# Residue replacements in a minibinder against thiol peroxidase

The target was thiol peroxidase from the Terrabacteria group.

Target sequence: MAQITFKQEPITLLGSQVKTGETAPEFTLLDNDLNEVNLSTYDGQKKLISVVPSIDTGVCDQQTRKFNEEASQEDGVVLTVSVDLPFAQKRWCASNGLDNVITLSDHKDLSFGKNYGVVMEELRLLARSVFVLDKNNKVVYSEIVSEGTDFPDFESALEAYRNI

Starting minibinder sequence: GKFDLRGKRVRRETLDAFFARIEREIMKALRGDIRRAAELAKEVYEVGKYSRIEDPRLRREVEEMYRSMRAYFRKFFGEEFERAFREVMRQ

Folding the sequences together gives this model.
């Protein structure tokens, strides 16, 4: 069990944290049209998975913009994951000019959060985190942000993504 | 808390607070409370119809929220949602 803070308050993470070099855990998420999306949906593509506690906050907006702007020109996919409802993710993206961002919802059963070890027990939200997977779903970068209101290490995550 | 925009002036801040409450209540209704889902969709419809929305961007957001909720609940609950929704709209 890893420990982080959110707004300087201690947070308990649930699930098993992911380590570099491991095969990425499976997940079942919902896209904006309520279709199930699994890890296999993106087989053969490198993946940058940007995890935010709630899509409608300023830090989540900036994280989403940064990764999608910097990584969108690569031969891969950028996925933004949160527990927000699928249509709430869609509405937020449309309202903020992020229509081309792929948002996936973990609201139904926390499949991603549990399998990647990023459920914040106290808040029932996902801890701010970033995972980079190669085309074979091996984890090449794994970051859980220590204080949930801070940004992730964009430079390190993007370098890992570009080099695979 | 209870934040009701029906018949009131709609501004950015108050609409954001309203949507946040609606979304929390949707999460609860998804546990099987189809009547509550229908009531929430009606509430958003009534904000669009009866509230003072001077900013056309906010009007579009309310309309989109309503349409998205209807589609989501129809997919999630099926025809039972549509029947419940027609019943609550008859008031």

All structures and binding effects described here were computed, and none was measured.

## Mutant 1: E23H

After E23H, the predicted affinity for the target was lower. In the starting design, E23 on binder helix 1 lay against target A88 and formed a salt bridge with target R91, although it also sat near the negative charge of target D56. The mutant could not be placed on the target with confidence, so the contacts of H23 were unknown. The imidazole ring may have fitted poorly among its neighbours in this particular sequence. The starting sequence remained the working design.

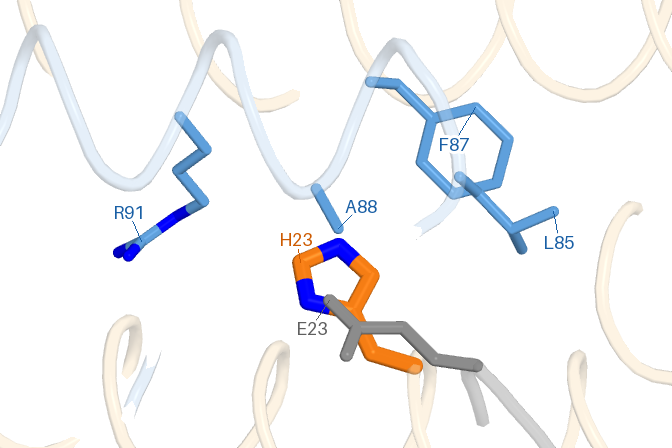
E23H with target L85, F87, A88 and R91, showing the old side chain in gray, the new one in orange and the target residues in blue. Dashes in these pictures mark polar contacts in a single prediction; the text counts only contacts that most of the models share.

## Mutant 2: A41L

No effect on affinity was expected from A41L. Position 41 lay on binder helix 2, where neither alanine nor leucine kept a consistent contact with the target. The added hydrophobic surface presumably had no part of the target to bury itself against. The replacement was not carried forward.

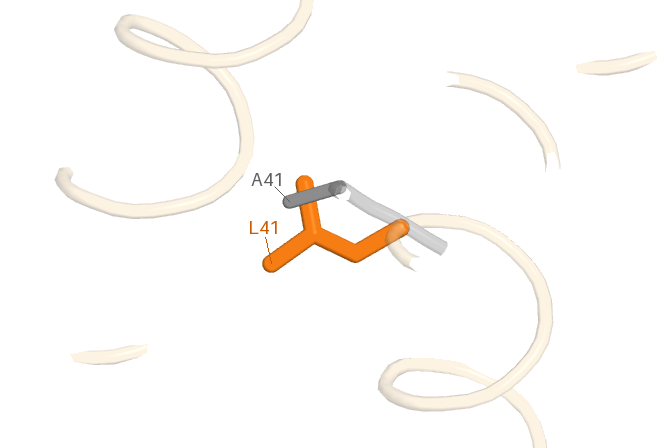
A41L, with no target residue near enough to be drawn.

## Mutant 3: I26F

The computation for I26F gave weaker binding to the target. I26, on binder helix 1, had rested against the hydrophobic side chains of target L85 and F87. With phenylalanine there, no reliable bound arrangement emerged. An aromatic ring is chemically compatible with such a patch, so its size and rigidity were the likelier problem, though no clash could be confirmed. The working design kept I26.

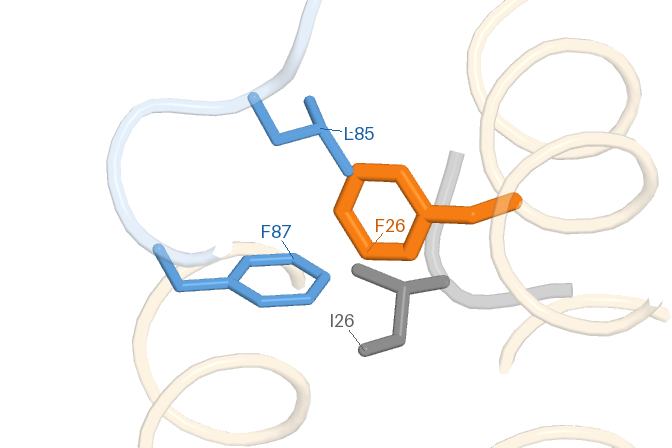
I26F beside target L85 and F87.

## Mutant 4: I26T

The model suggested that I26T left affinity for the target higher than before. Binder T26 touched target L85 and F87 just as isoleucine had, so the contacts alone did not explain the gain. Threonine keeps the beta branch of isoleucine but is smaller and more polar. Taken with the phenylalanine result, this implied that a compact side chain mattered more here than extra hydrophobic surface. I26T entered the working design.

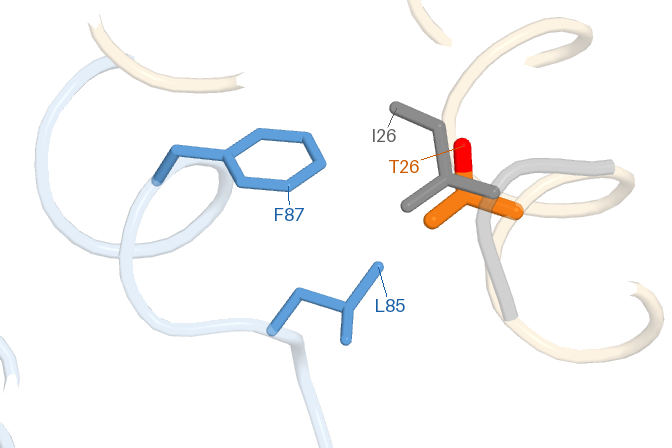
I26T beside target L85 and F87.

## Mutant 5: F76Y

With F76Y in place, the target was predicted to be engaged about as well as by the working design. F76, on binder helix 3, had no persistent contact with the target, and tyrosine only grazed target H107. The added hydroxyl seemed to reach the rim of the interface without finding a useful partner. F76 was retained.

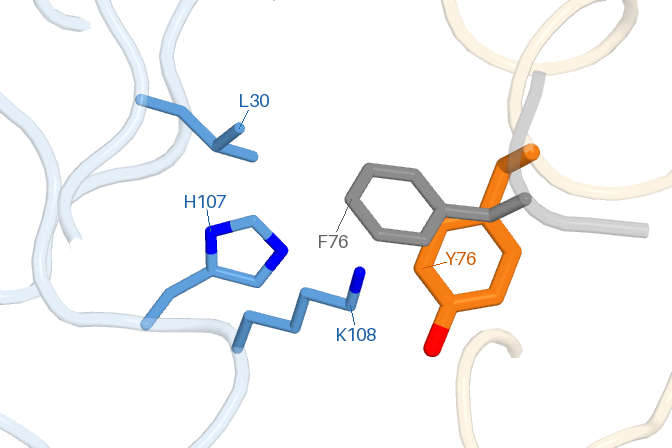
F76Y with target L30, H107 and K108.

## Mutant 6: E23N

After E23N, the modelled affinity was essentially the same. The neutral amide removed both the salt bridge from binder position 23 to target R91 and the like-charge pairing with target D56. N23 made only glancing contact with target L85, F87 and A88, while binder E61 picked up a salt bridge to target R91. These losses and gains may have cancelled, which suggested that glutamate was dispensable at this position. The working design was unchanged.

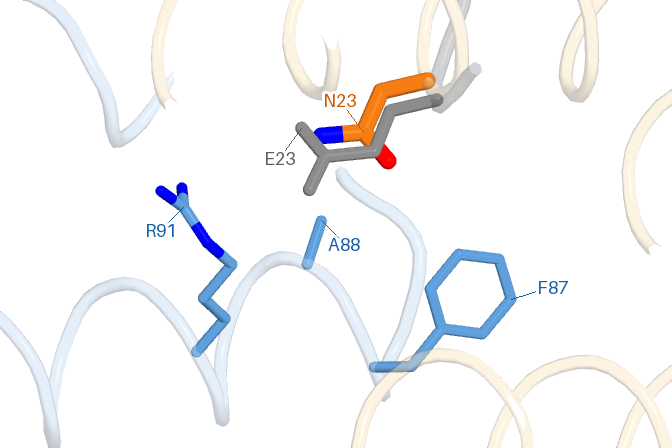
E23N with target F87, A88 and R91.

## Mutant 7: Y72I

The predicted effect of Y72I on affinity was detrimental. In the working design, Y72 on binder helix 3 lay against target L34, L85, P86, F87 and H107, and also hydrogen-bonded to that histidine. The isoleucine mutant gave no trustworthy model of the complex. Isoleucine is hydrophobic but has neither the broad ring nor the hydroxyl of tyrosine, and it probably could not span the same surface. Y72 stayed.

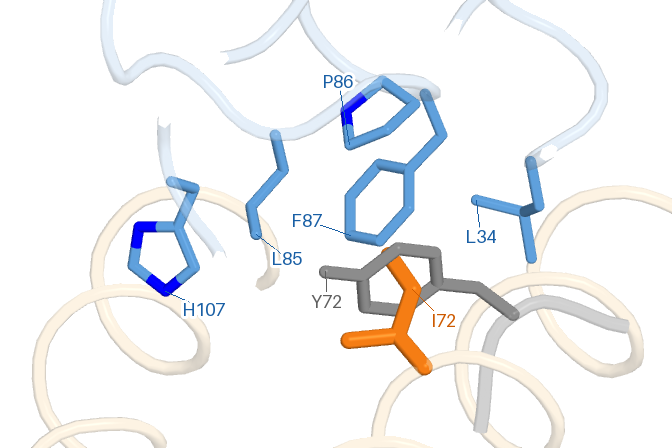
Y72I among target L34, L85, P86, F87 and H107.

## Mutant 8: Y72A

Much weaker binding to the target was computed for Y72A. The placement of the binder was again uncertain, so no new contacts could be assigned. A methyl group could hardly replace the packing of tyrosine across the target's hydrophobic patch, or its hydrogen bond to target H107. The larger loss with alanine than with isoleucine was consistent with Y72 serving as an anchor whose bulk mattered. The replacement was dropped.

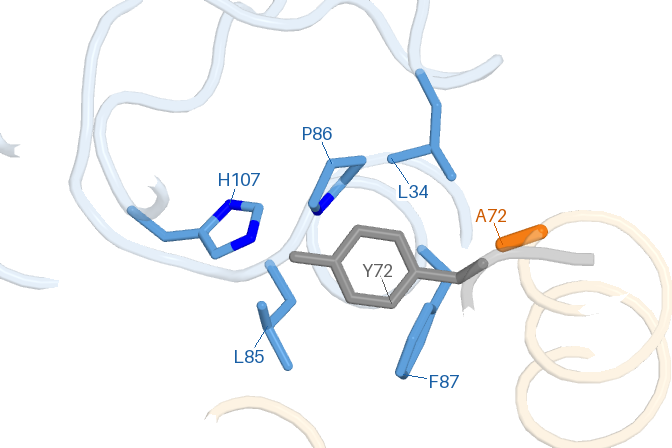
Y72A among target L34, L85, P86, F87 and H107.

## Mutant 9: M69L

According to the model, M69L left affinity lower than before. Both methionine and leucine at this position on binder helix 3 contacted target F87, so no lost partner accounted for the result. One possibility was that the flexible, unbranched methionine followed the aromatic ring more closely, with its polarizable sulfur adding to the attraction. The working design kept M69.

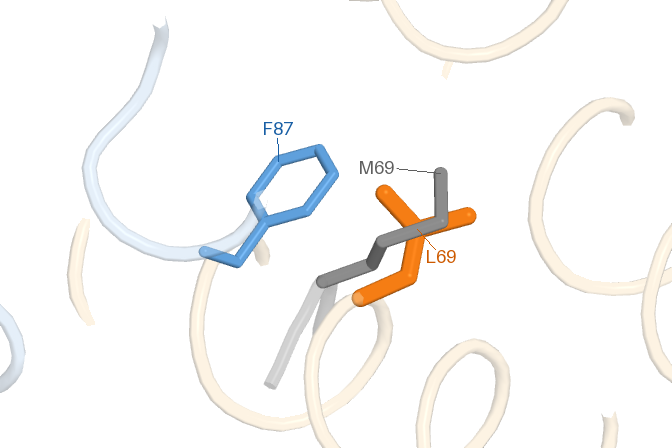
M69L next to target F87.

## Mutant 10: F19Q

With F19Q in place, the binder was predicted to engage the target less well than the working design did. F19, on binder helix 1, had leaned on target R91, and glutamine still reached that residue. The difference may have lain in the kind of contact: an aromatic ring offers arginine a flat surface and a possible cation–π interaction, which a flexible amide cannot match. F19 was retained.

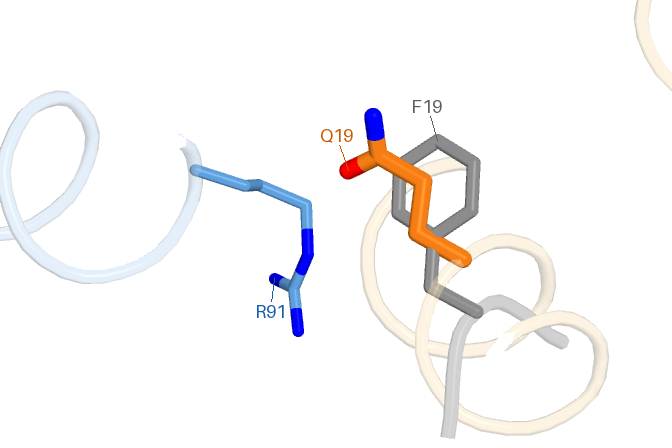
F19Q next to target R91.

## Mutant 11: E23H in the I26T background

After E23H was made in the design carrying T26, the predicted affinity was higher. Binder E23 had contacted target A88 and paired with target R91 while lying near the like charge of target D56. H23 gave up both charge interactions and settled against target D84, L85 and A88. Elsewhere, binder L30 gained contact with target H107, and binder Y72 with target L30. Binder K75 moved to target K108, losing its packing against target L34 and its hydrogen bond to that residue's backbone.

The same replacement had lowered predicted affinity in mutant 1, and the two sequences differed only at binder position 26. Positions 23 and 26 lie about one helical turn apart, so the smaller threonine may have allowed the histidine ring to seat itself in a way that isoleucine did not. The working design became I26T+E23H.

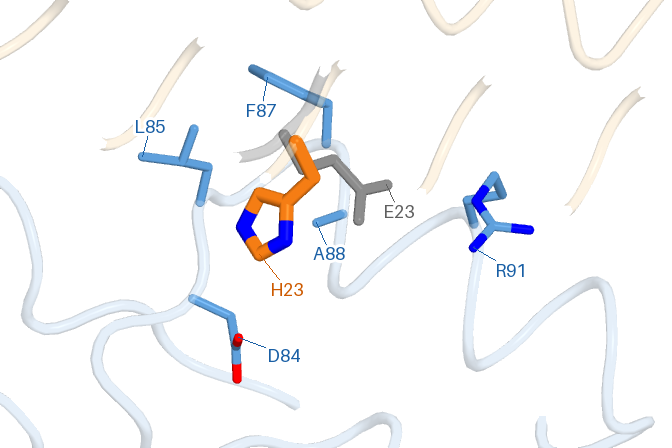
E23H with target D84, L85, F87, A88 and R91.

## Mutant 12: S68W

The expected effect of S68W on affinity was strongly detrimental. S68, on binder helix 3, had sat against target F87, and the tryptophan mutant yielded no dependable bound structure. Since a side chain as short as serine already reached the target, there was probably too little room for an indole ring. The working design kept S68.

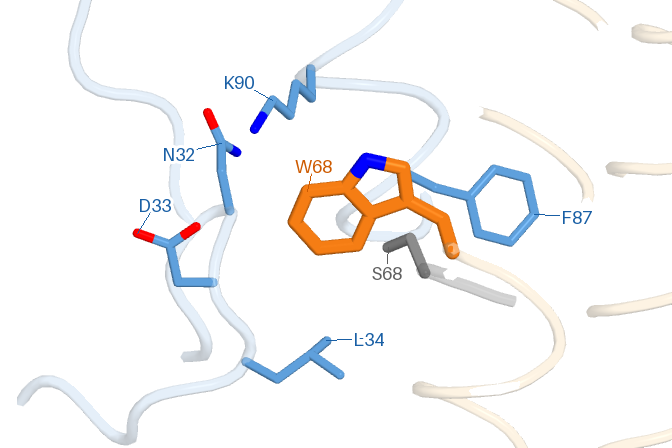
S68W with target N32, D33, L34, F87 and K90.

## Mutant 13: M65Y

For M65Y, the computation gave much tighter binding to the target. M65, on binder helix 3, had contacted target F87 and R91, and tyrosine kept both partners. Its ring plausibly suited them better, offering aromatic packing to the phenylalanine and a π surface to the arginine.

Other parts of the interface shifted too. Binder R12 and D16 gained hydrogen bonds to target S95, although R12 also came near the positive charge of target R91. Binder K75 and F76 lost contact with target K108. The gain may therefore have reflected a reseating of the binder as well as the ring itself. The working design became I26T+E23H+M65Y.

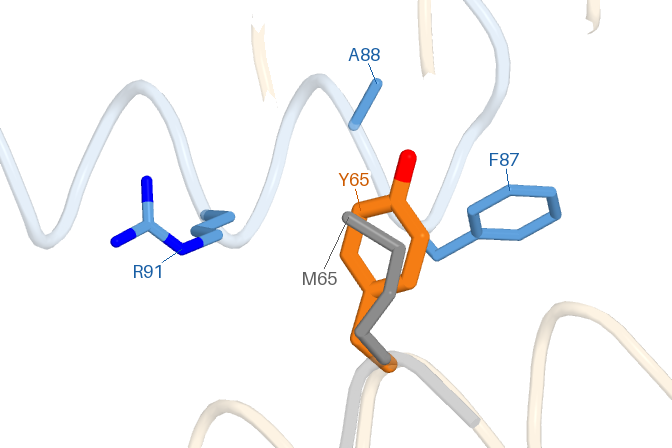
M65Y with target F87, A88 and R91.

## Mutant 14: R31F

The model indicated that R31F left affinity for the target lower than before. R31, on binder helix 1, had lain against target R124 despite their shared positive charge. Phenylalanine kept the contact and removed the apparent repulsion, so the contacts did not explain the loss. Arginines can stack on one another while staying partly hydrated, and such an arrangement may have suited this site better than a nonpolar ring. R31 stayed.

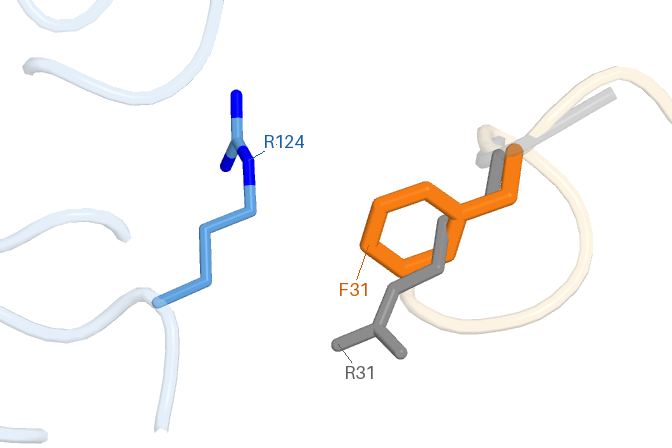
R31F next to target R124.

## Mutant 15: M27L

With M27L in place, predicted engagement of the target roughly matched that of the working design. M27, on binder helix 1, had reached target V83, L85 and H107. Leucine touched only target L85, while binder F76 regained contact with target K108. Either that contact compensated, or the longer reach of methionine had contributed little. The replacement was not carried forward.

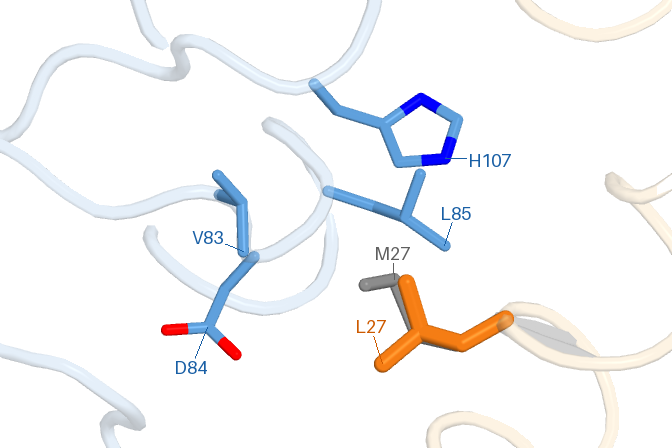
M27L with target V83, D84, L85 and H107.

## Final design: I26T+E23H+M65Y

The best design of the series carried I26T+E23H+M65Y. Its predicted binding was far better than that of the start, and its interface was modelled with confidence.

Final sequence: GKFDLRGKRVRRETLDAFFARIHRETMKALRGDIRRAAELAKEVYEVGKYSRIEDPRLRREVEEYYRSMRAYFRKFFGEEFERAFREVMRQ

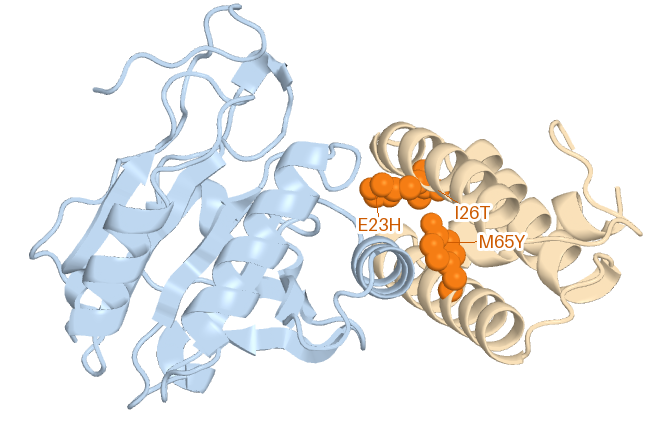
The whole final complex, with the target in pale blue, the binder in pale orange and the side chains that differ from the start as orange spheres.

## What the predictions favored against this target

The predictions favored a binder whose helices 1 and 3 covered the hydrophobic patch at target L85 and F87 and extended to target R91 and H107. Aromatic side chains were preferred at binder positions 72, 65 and 19. Y72 spread over the patch and hydrogen-bonded to target H107, Y65 met target F87 and R91, and F19 also lay against that arginine.

Close to the patch, fit appeared to matter more than hydrophobicity. The binder did best with a compact threonine at 26, a small serine at 68 and a flexible methionine at 69, while position 27 accepted methionine or leucine. Histidine was favored at 23, where it hydrogen-bonded to target D84 in the final model, but it helped only once binder position 26 was threonine. Salt bridges from binder D16, R57 and E64 to target R91, D99 and K90, respectively, also appeared in the final model, though their contributions were not tested.

The predictions argued against large rings at binder positions 26 and 68, smaller aliphatic residues at 72, glutamine at 19 and leucine at 69. They also disfavored replacing binder R31 with phenylalanine, even though that removed a like-charge pairing. The replacements at binder positions 41 and 76, away from the target or at the rim of the interface, brought no predicted benefit.